# Nanobody variants against a Gemmatimonadota acylphosphatase

Target acylphosphatase: MESIHIEIRGRVQGVGFRWFVVEKAEELSLAGWVRNTSHGSVEIAAAGQRDALERFEAAMKPGPRGARVEEVRRLAAITPDSLPARFEIVR

Starting nanobody (VHH), numbered sequentially rather than by an antibody scheme: QVQLVETGGGLVQAGGSLRLSCAASGNIFSINAMGWFRQAPGKQRELVAAINIDGSTNYADSVKGRFTISRDNTKGSVYLQMNSLKPEDTAVYYCAAEAPSSSRTTRLYWGRGTQVTVSS

This is the structural model for those sequences.
Amino acid sequence: MESIHIEIRGRVQGVGFRWFVVEKAEELSLAGWVRNTSHGSVEIAAAGQRDALERFEAAMKPGPRGARVEEVRRLAAITPDSLPARFEIVR
Amino acid sequence: QVQLVETGGGLVQAGGSLRLSCAASGNIFSINAMGWFRQAPGKQRELVAAINIDGSTNYADSVKGRFTISRDNTKGSVYLQMNSLKPEDTAVYYCAAEAPSSSRTTRLYWGRGTQVTVSS
């Protein structure tokens, strides 16, 4: 079980982006969460198999159709076991 | 804990219209946002439209100007009016609702989907 902790910057806030993230995380059986930040970015923490996390992160770079992802940044590591098993939207 | 049921799908000729409905049951007053995804055969599921509790909306670029989302918060219902339909709109359409899973967290709840087929 590995984890990623990333921030996605660009034209990415809105119901559509967070819902895209949840849909991908559920498809790949990832634990974790997604939230909008107060600065207009989307923050994600996810845990699962290495290949699933790689596919997940690759999907975040183009994002959903209509989004404009400008940057994906790595954030401080999060322990995989601390993440919710069912992928959630948090505030 | 909400359950979602879609209706209104079917077969329609290009240029035609359909109206999809989705009824929520369960804890409907806790629903934050509602919306629609679609999945064509062999394609990834994609967001079509979403609507917040305050009425603000988000649309996929491919449907802007043709589709209109609306909701009835008292019934926990969301609707998708689809005009000027194209064969590319053929997909299974899924209702989604963002609602609490615990006192501090939310998740997406999904309907079973309704088929929309647009013939040329």
């Amino acid at each position: 079980m590995e984890s990623i902790h990333i921030e996605i910057r660009g034209r990415v806030q809105g119901v559509g982006f967070r819902w895209f993230v949840v849909e991908k995380a559920e498809e790949l059986s990832l634990a974790g969460w997604v939230r909008n930040t107060s600065h207009g970015s989307v923050e994600i923490a996810a845990a699962g198999q290495r290949d699933a996390l790689e596919r997940f992160e690759a999907a975040m770079k183009p994002g959903p159709r209509g989004a404009r992802v400008e940057e994906v940044r790595r954030l401080a590591a999060i322990t995989p076991d601390s993440l919710p098993a069912r992928f959630e939207i948090v505030r | 804990q909400v359950q979602l049921v879609e209706t209104g799908g079917g077969l329609v000729q290009a240029g035609g219209s359909l109206r999809l409905s989705c009824a929520a049951s369960g804890n409907i007053f806790s629903i934050n946002a509602m919306g629609w995804f679609r999945q064509a055969p062999g394609k990834q599921r994609e967001l079509v439209a979403a609507i917040n509790i305050d009425g603000s909306t988000n649309y996929a670029d491919s449907v802007k100007g043709r589709f209109t989302i609306s909701r009835d918060n008292t019934k926990g219902s969301v609707y998708l009016q689809m005009n000027s339909l194209k064969p590319e709109d053929t997909a299974v359409y899924y209702c989604a609702a963002e609602a609490p899973s615990s006192s501090r967290t939310t998740r997406l709840y999904w309907g079973r989907g309704t088929q929309v087929t647009v013939s040329s």

All structures, and every verdict on whether binding rose, fell or held steady, came from computation rather than measurement.

## CDR1 and CDR3

Gly35→Ser/Ser101→Tyr lowered predicted affinity relative to the starting nanobody. The pair added a small hydroxyl side chain to CDR1 and an aromatic ring to CDR3. Neither sequence could be placed reliably on the target, so no contact explained the drop, and the start remained the working design.

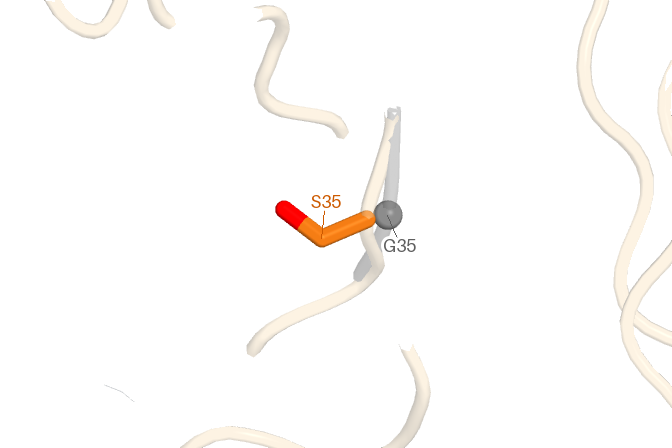
Gly35→Ser, with the old binder overlaid on the new pose and no target residue near enough to draw; close-ups show old side chains gray, new ones orange and target residues blue. Dashes in these pictures mark polar contacts in a single prediction; the text goes by what most predictions agree on, which may be fewer bonds.

Leu108→Tyr also gave lower predicted affinity. A branched aliphatic side chain in CDR3 became a larger, more polar ring, but the binding mode stayed too uncertain to say what either touched.

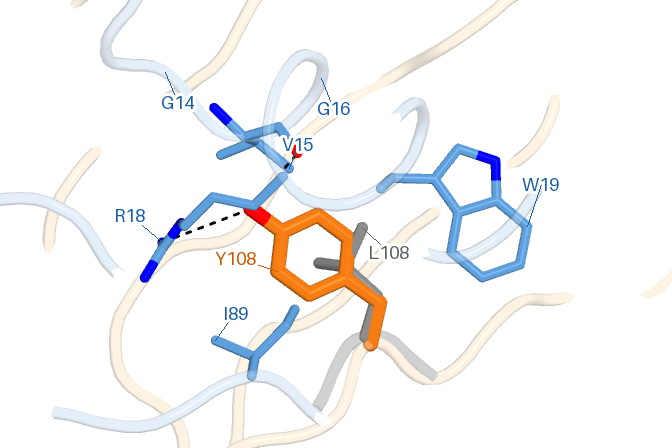
Leu108→Tyr, with the old binder overlaid on the new pose, beside target residues including Val15, Arg18, Trp19 and Ile89.

With Gly35→Leu alone, predicted affinity fell. Leucine needs far more room than glycine, so crowding in CDR1 was a possible cause, though no dependable pose supported it.

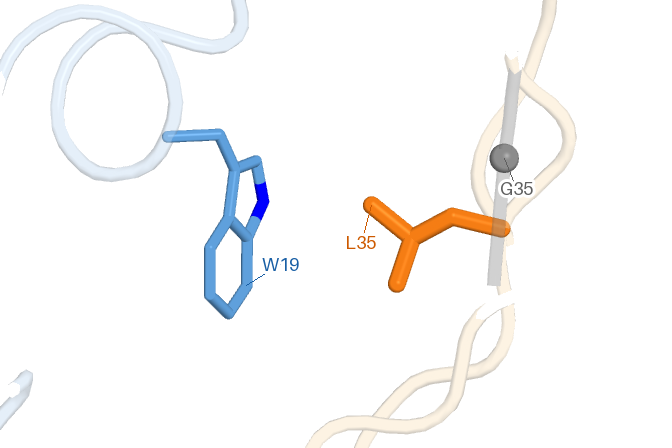
Gly35→Leu and target Trp19.

Ala96→Met lowered predicted affinity as well. The longer hydrophobic side chain at the base of CDR3 left the pose unresolved, with no contacts to interpret.

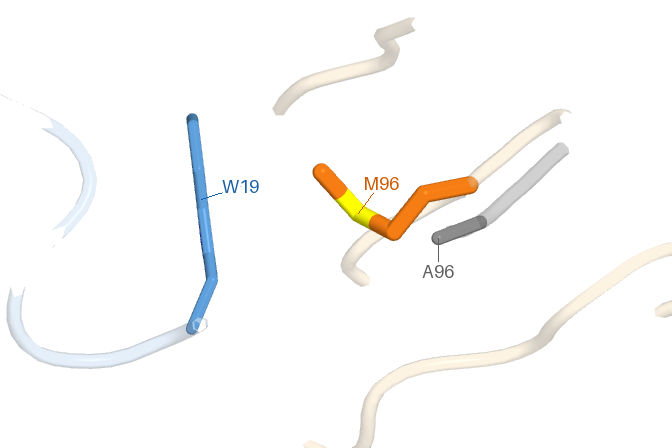
Ala96→Met and target Trp19.

For Ala33→Met/Leu108→Trp, predicted affinity was lower. Adding nonpolar bulk to both CDR1 and CDR3 produced no settled complex, and the effects of the two replacements could not be separated.

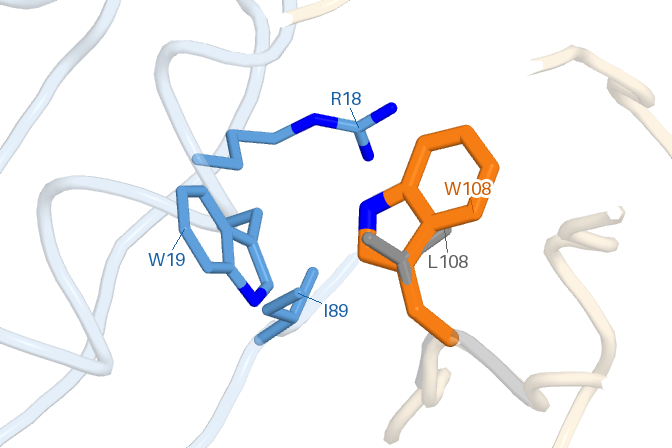
Leu108→Trp, with the old binder overlaid on the new pose, beside target Arg18, Trp19 and Ile89.

## CDR2 and CDR3

Asn52→Asp/Thr106→Ile left predicted affinity essentially unchanged, although this variant had a readable interface. Asp52 in CDR2 lay against target Val15. Ile106 in CDR3 rested on target Ile89 and Arg91, and its backbone hydrogen-bonded to that of Ile89, as neighboring β-strands do. With no net gain, the pair was not kept.

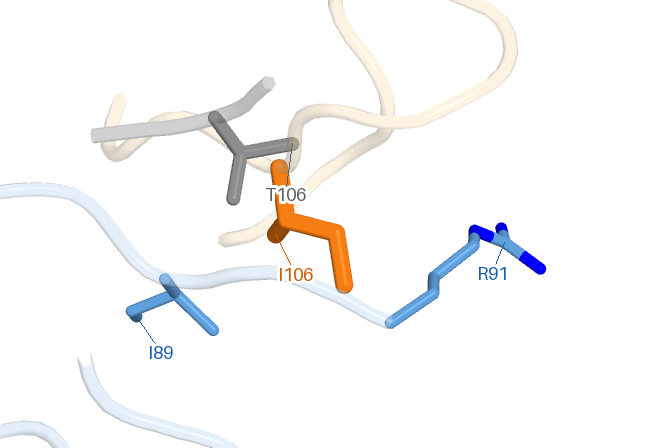
Thr106→Ile with target Ile89 and Arg91.

Glu98→Arg reduced predicted affinity. It reversed a charge in CDR3, but neither this variant nor the start offered a trustworthy pose from which to identify a partner.

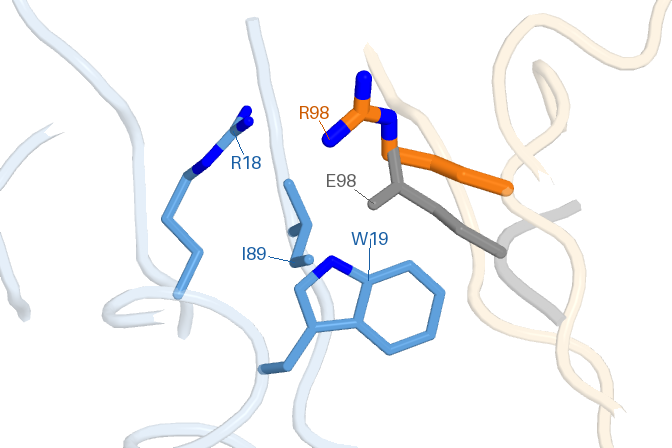
Glu98→Arg with target Arg18, Trp19 and Ile89.

Asn58→Gln/Thr105→Arg raised predicted affinity and became the working design. Where the start had no defined contacts, Gln58 in CDR2 now hydrogen-bonded to the backbone of target loop residues Val15 and Gly16. Arg105 in CDR3 formed a salt bridge with target Glu88 and lay across Pro84, Glu88 and Val90. Arginine plausibly suited this spot because its long stem can cover nonpolar surface while its tip pairs with an acid. Either replacement, or both, could have supplied the gain.

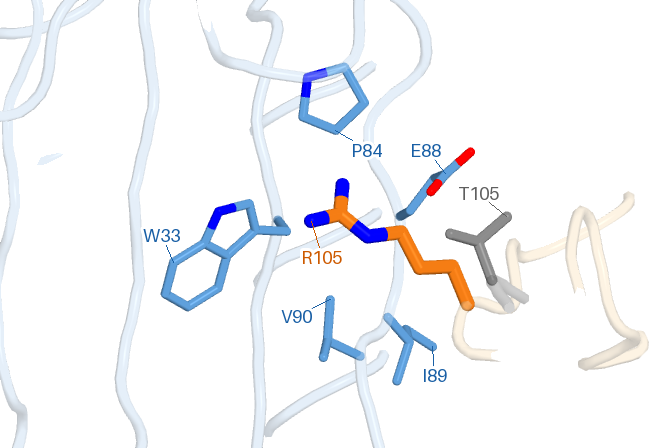
Thr105→Arg with target Trp33, Pro84, Glu88, Ile89 and Val90.

## Around target Arg91 and Trp19

Asn32→Val made predicted affinity much higher and was carried forward. Local contacts did little to explain this: Asn32 in CDR1 had no consistent target partner, and Val32 only grazed target Arg91.

Elsewhere, binder Ala50 lost contact with target Val15, binder Ala96 with target Trp19, and binder Glu98 gave up a salt bridge to target Arg18. In the new working design, Glu98 paired with target Arg91 instead. The β-branched valine may have altered the loop's shape and thereby how the whole nanobody sat.

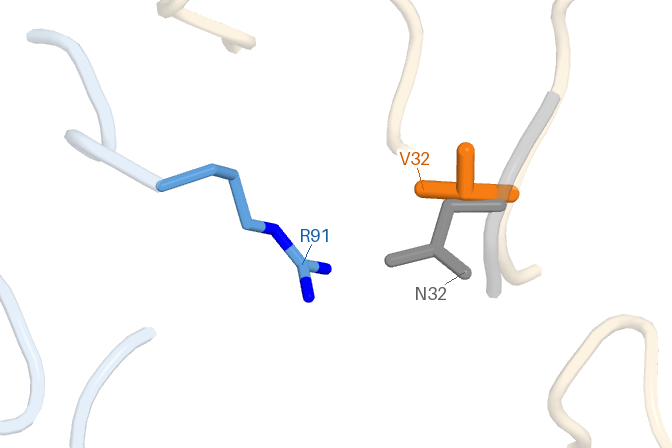
Asn32→Val and target Arg91.

Predicted affinity dropped steeply with Gln58→Tyr/Glu98→Leu. Gln58 had hydrogen-bonded to the backbone of target Val15. Glu98 had lain against target Trp19 and Ile89, with a hydrogen bond to Trp19 and the salt bridge to Arg91. The variant had no reliable pose. Leucine could preserve neither of those polar interactions of Glu98, making it a likely cause, though it was not tested alone.

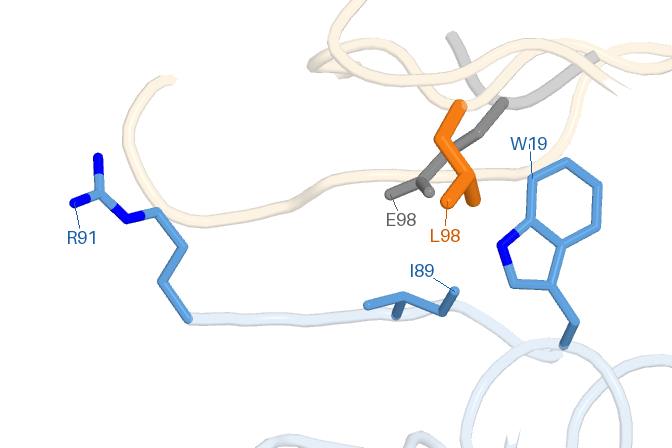
Glu98→Leu with target Trp19, Ile89 and Arg91.

Leu108→Arg gave much lower predicted affinity. Leu108 had nestled against Trp19 and Val22 on the target's helix, and with arginine the binding mode became uncertain. This hydrophobic patch probably could not accommodate a charged group.

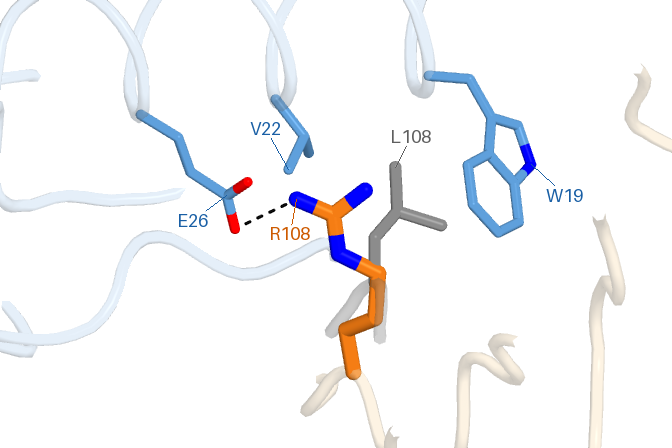
Leu108→Arg with target Trp19, Val22 and Glu26.

Gly35→Thr/Thr106→Asp cut predicted affinity sharply and left no dependable pose. Gly35 had just brushed target Trp19, while Thr106 had shared a backbone hydrogen bond with target Ile89. Threonine may have crowded the tryptophan, or aspartate, which is poorly suited to β-strands, may have disturbed the backbone pairing.

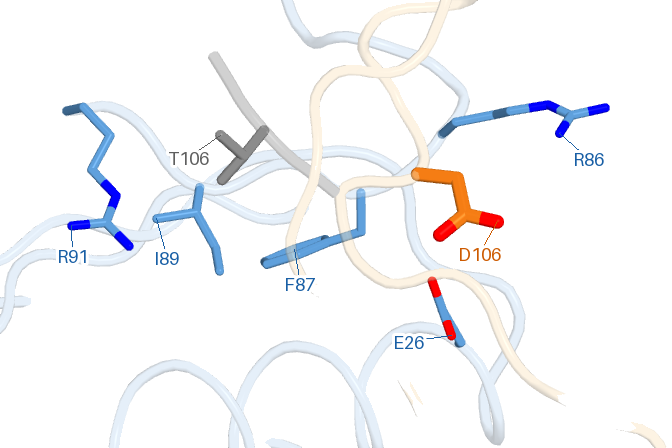
Thr106→Asp, with the variant overlaid on the earlier design's pose, near target residues including Arg86, Phe87, Ile89 and Arg91.

## The Val15 loop, the helix and the Ile89 strand

With Gln58→Tyr/Leu108→Met, predicted affinity was higher, and both replacements entered the working design. Tyr58 traded glutamine's hydrogen bond to the backbone of target Val15 for packing against that residue. Met108 kept leucine's contacts with target Trp19 and Val22, and its backbone gained a hydrogen bond to target Arg86. A flexible, nonpolar methionine may have let CDR3 settle differently while still covering the patch.

Neither replacement could be credited alone. However, tyrosine's acceptability here pointed further toward Glu98→Leu as the cause of the earlier drop.

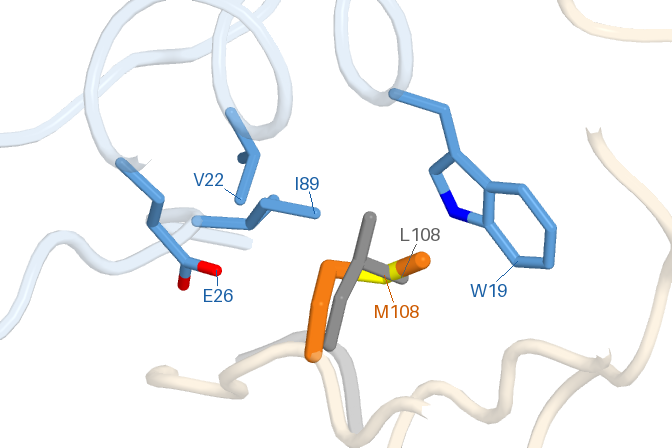
Leu108→Met with target Trp19, Val22, Glu26 and Ile89.

Met34→Asp/Thr106→Val lowered predicted affinity greatly, and the pose became unreliable. Met34 had made only glancing contact with target Trp19, and Thr106 had paired with the backbone of target Ile89. Valine resembles threonine in shape and favors strands, whereas residue 34 usually points into a nanobody's core. A buried charge disrupting the fold was therefore the likelier, though unproven, explanation.

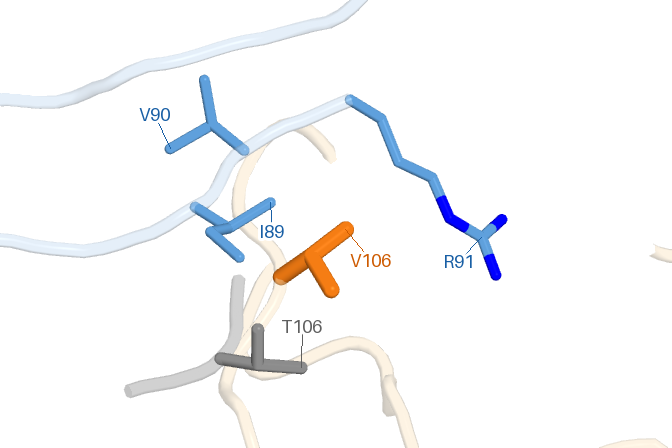
Thr106→Val with target Ile89, Val90 and Arg91.

Much lower predicted affinity followed Gly35→Ser/Tyr58→Phe. Gly35 had sat at the fringe of target Trp19 and Tyr58 against target Val15, but the variant could not be positioned with confidence. Phenylalanine retained the ring, and every variant with a side chain at 35 had lost predicted affinity, which cast suspicion on serine. A role for the tyrosine hydroxyl could not be excluded.

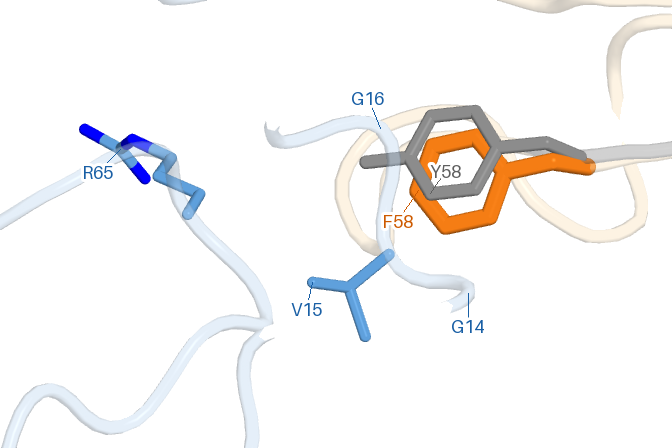
Tyr58→Phe, with the variant overlaid on the earlier design's pose, near target Gly14, Val15, Gly16 and Arg65.

Arg107→Ile/Met108→Asp brought a large fall in predicted affinity, with no credible pose. Arg107 had formed a salt bridge with target Glu88 and leaned on target Arg86, despite their like charges. Met108 had covered target Trp19 and Val22. The pair removed that salt bridge and put a charged residue at the hydrophobic patch, and either change might have been enough.

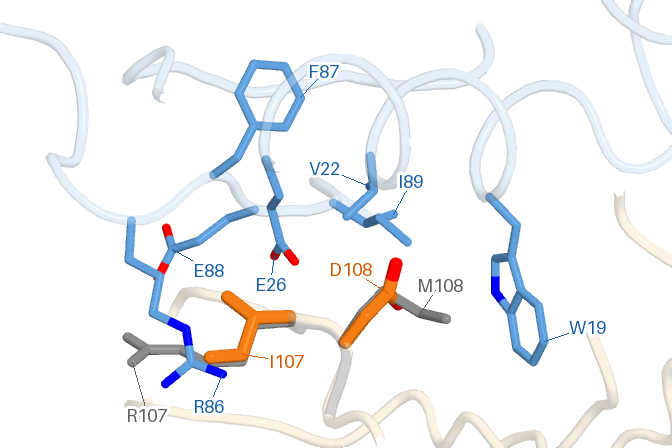
Arg107→Ile/Met108→Asp, with the variant overlaid on the earlier design's pose, near target residues including Trp19, Val22, Arg86 and Glu88.

## The complex as a whole

The best design carried Asn32→Val/Asn58→Tyr/Thr105→Arg/Leu108→Met. Its predicted affinity was much higher than the start's, and its interface was modelled with confidence.

Final sequence: QVQLVETGGGLVQAGGSLRLSCAASGNIFSIVAMGWFRQAPGKQRELVAAINIDGSTYYADSVKGRFTISRDNTKGSVYLQMNSLKPEDTAVYYCAAEAPSSSRRTRMYWGRGTQVTVSS

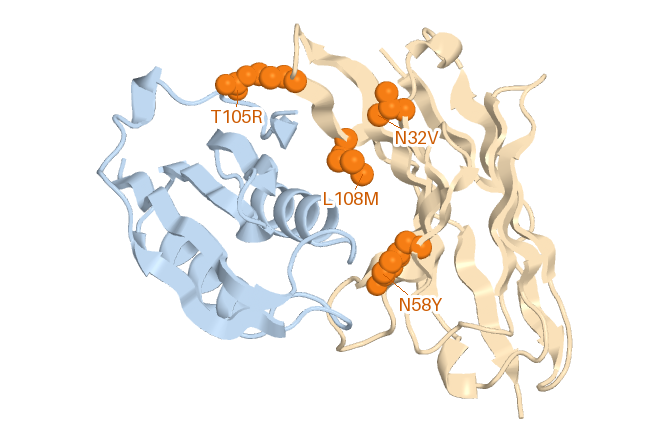
The whole final complex, with the target pale blue, the binder pale orange and side chains that differ from the start as orange spheres.

## What the predictions favored

On the target's helix, the predictions favored a largely nonpolar cradle for Trp19, built from binder Ala33, Phe37, Leu47, Ala50 and Met108, with Met108 also covering Val22. Leucine or methionine suited position 108, while variants with aromatic or charged residues there had lower predicted affinity. The framework extended this surface: Phe37, Arg45 and Trp110 lay against target Glu23, Gln44 hydrogen-bonded to target Lys24, and Trp110 to target Glu26.

Along the target's strand, they favored backbone pairing supported by complementary charges. Binder Arg104 and Thr106 paired with the backbones of target Arg91 and Ile89. Binder Arg105 and Arg107 formed salt bridges with target Glu88, which also hydrogen-bonded to binder Ser101. An acid at binder position 98 linked target Arg91 and Trp19.

At the margins, they favored tyrosine or glutamine at binder position 58 beside target Val15, and valine at position 32 despite its minimal contact. They argued against adding a side chain at Gly35 or removing the acid at 98 and, less certainly because the evidence came from paired replacements, against aspartate at 34 or 106 and the loss of Arg107.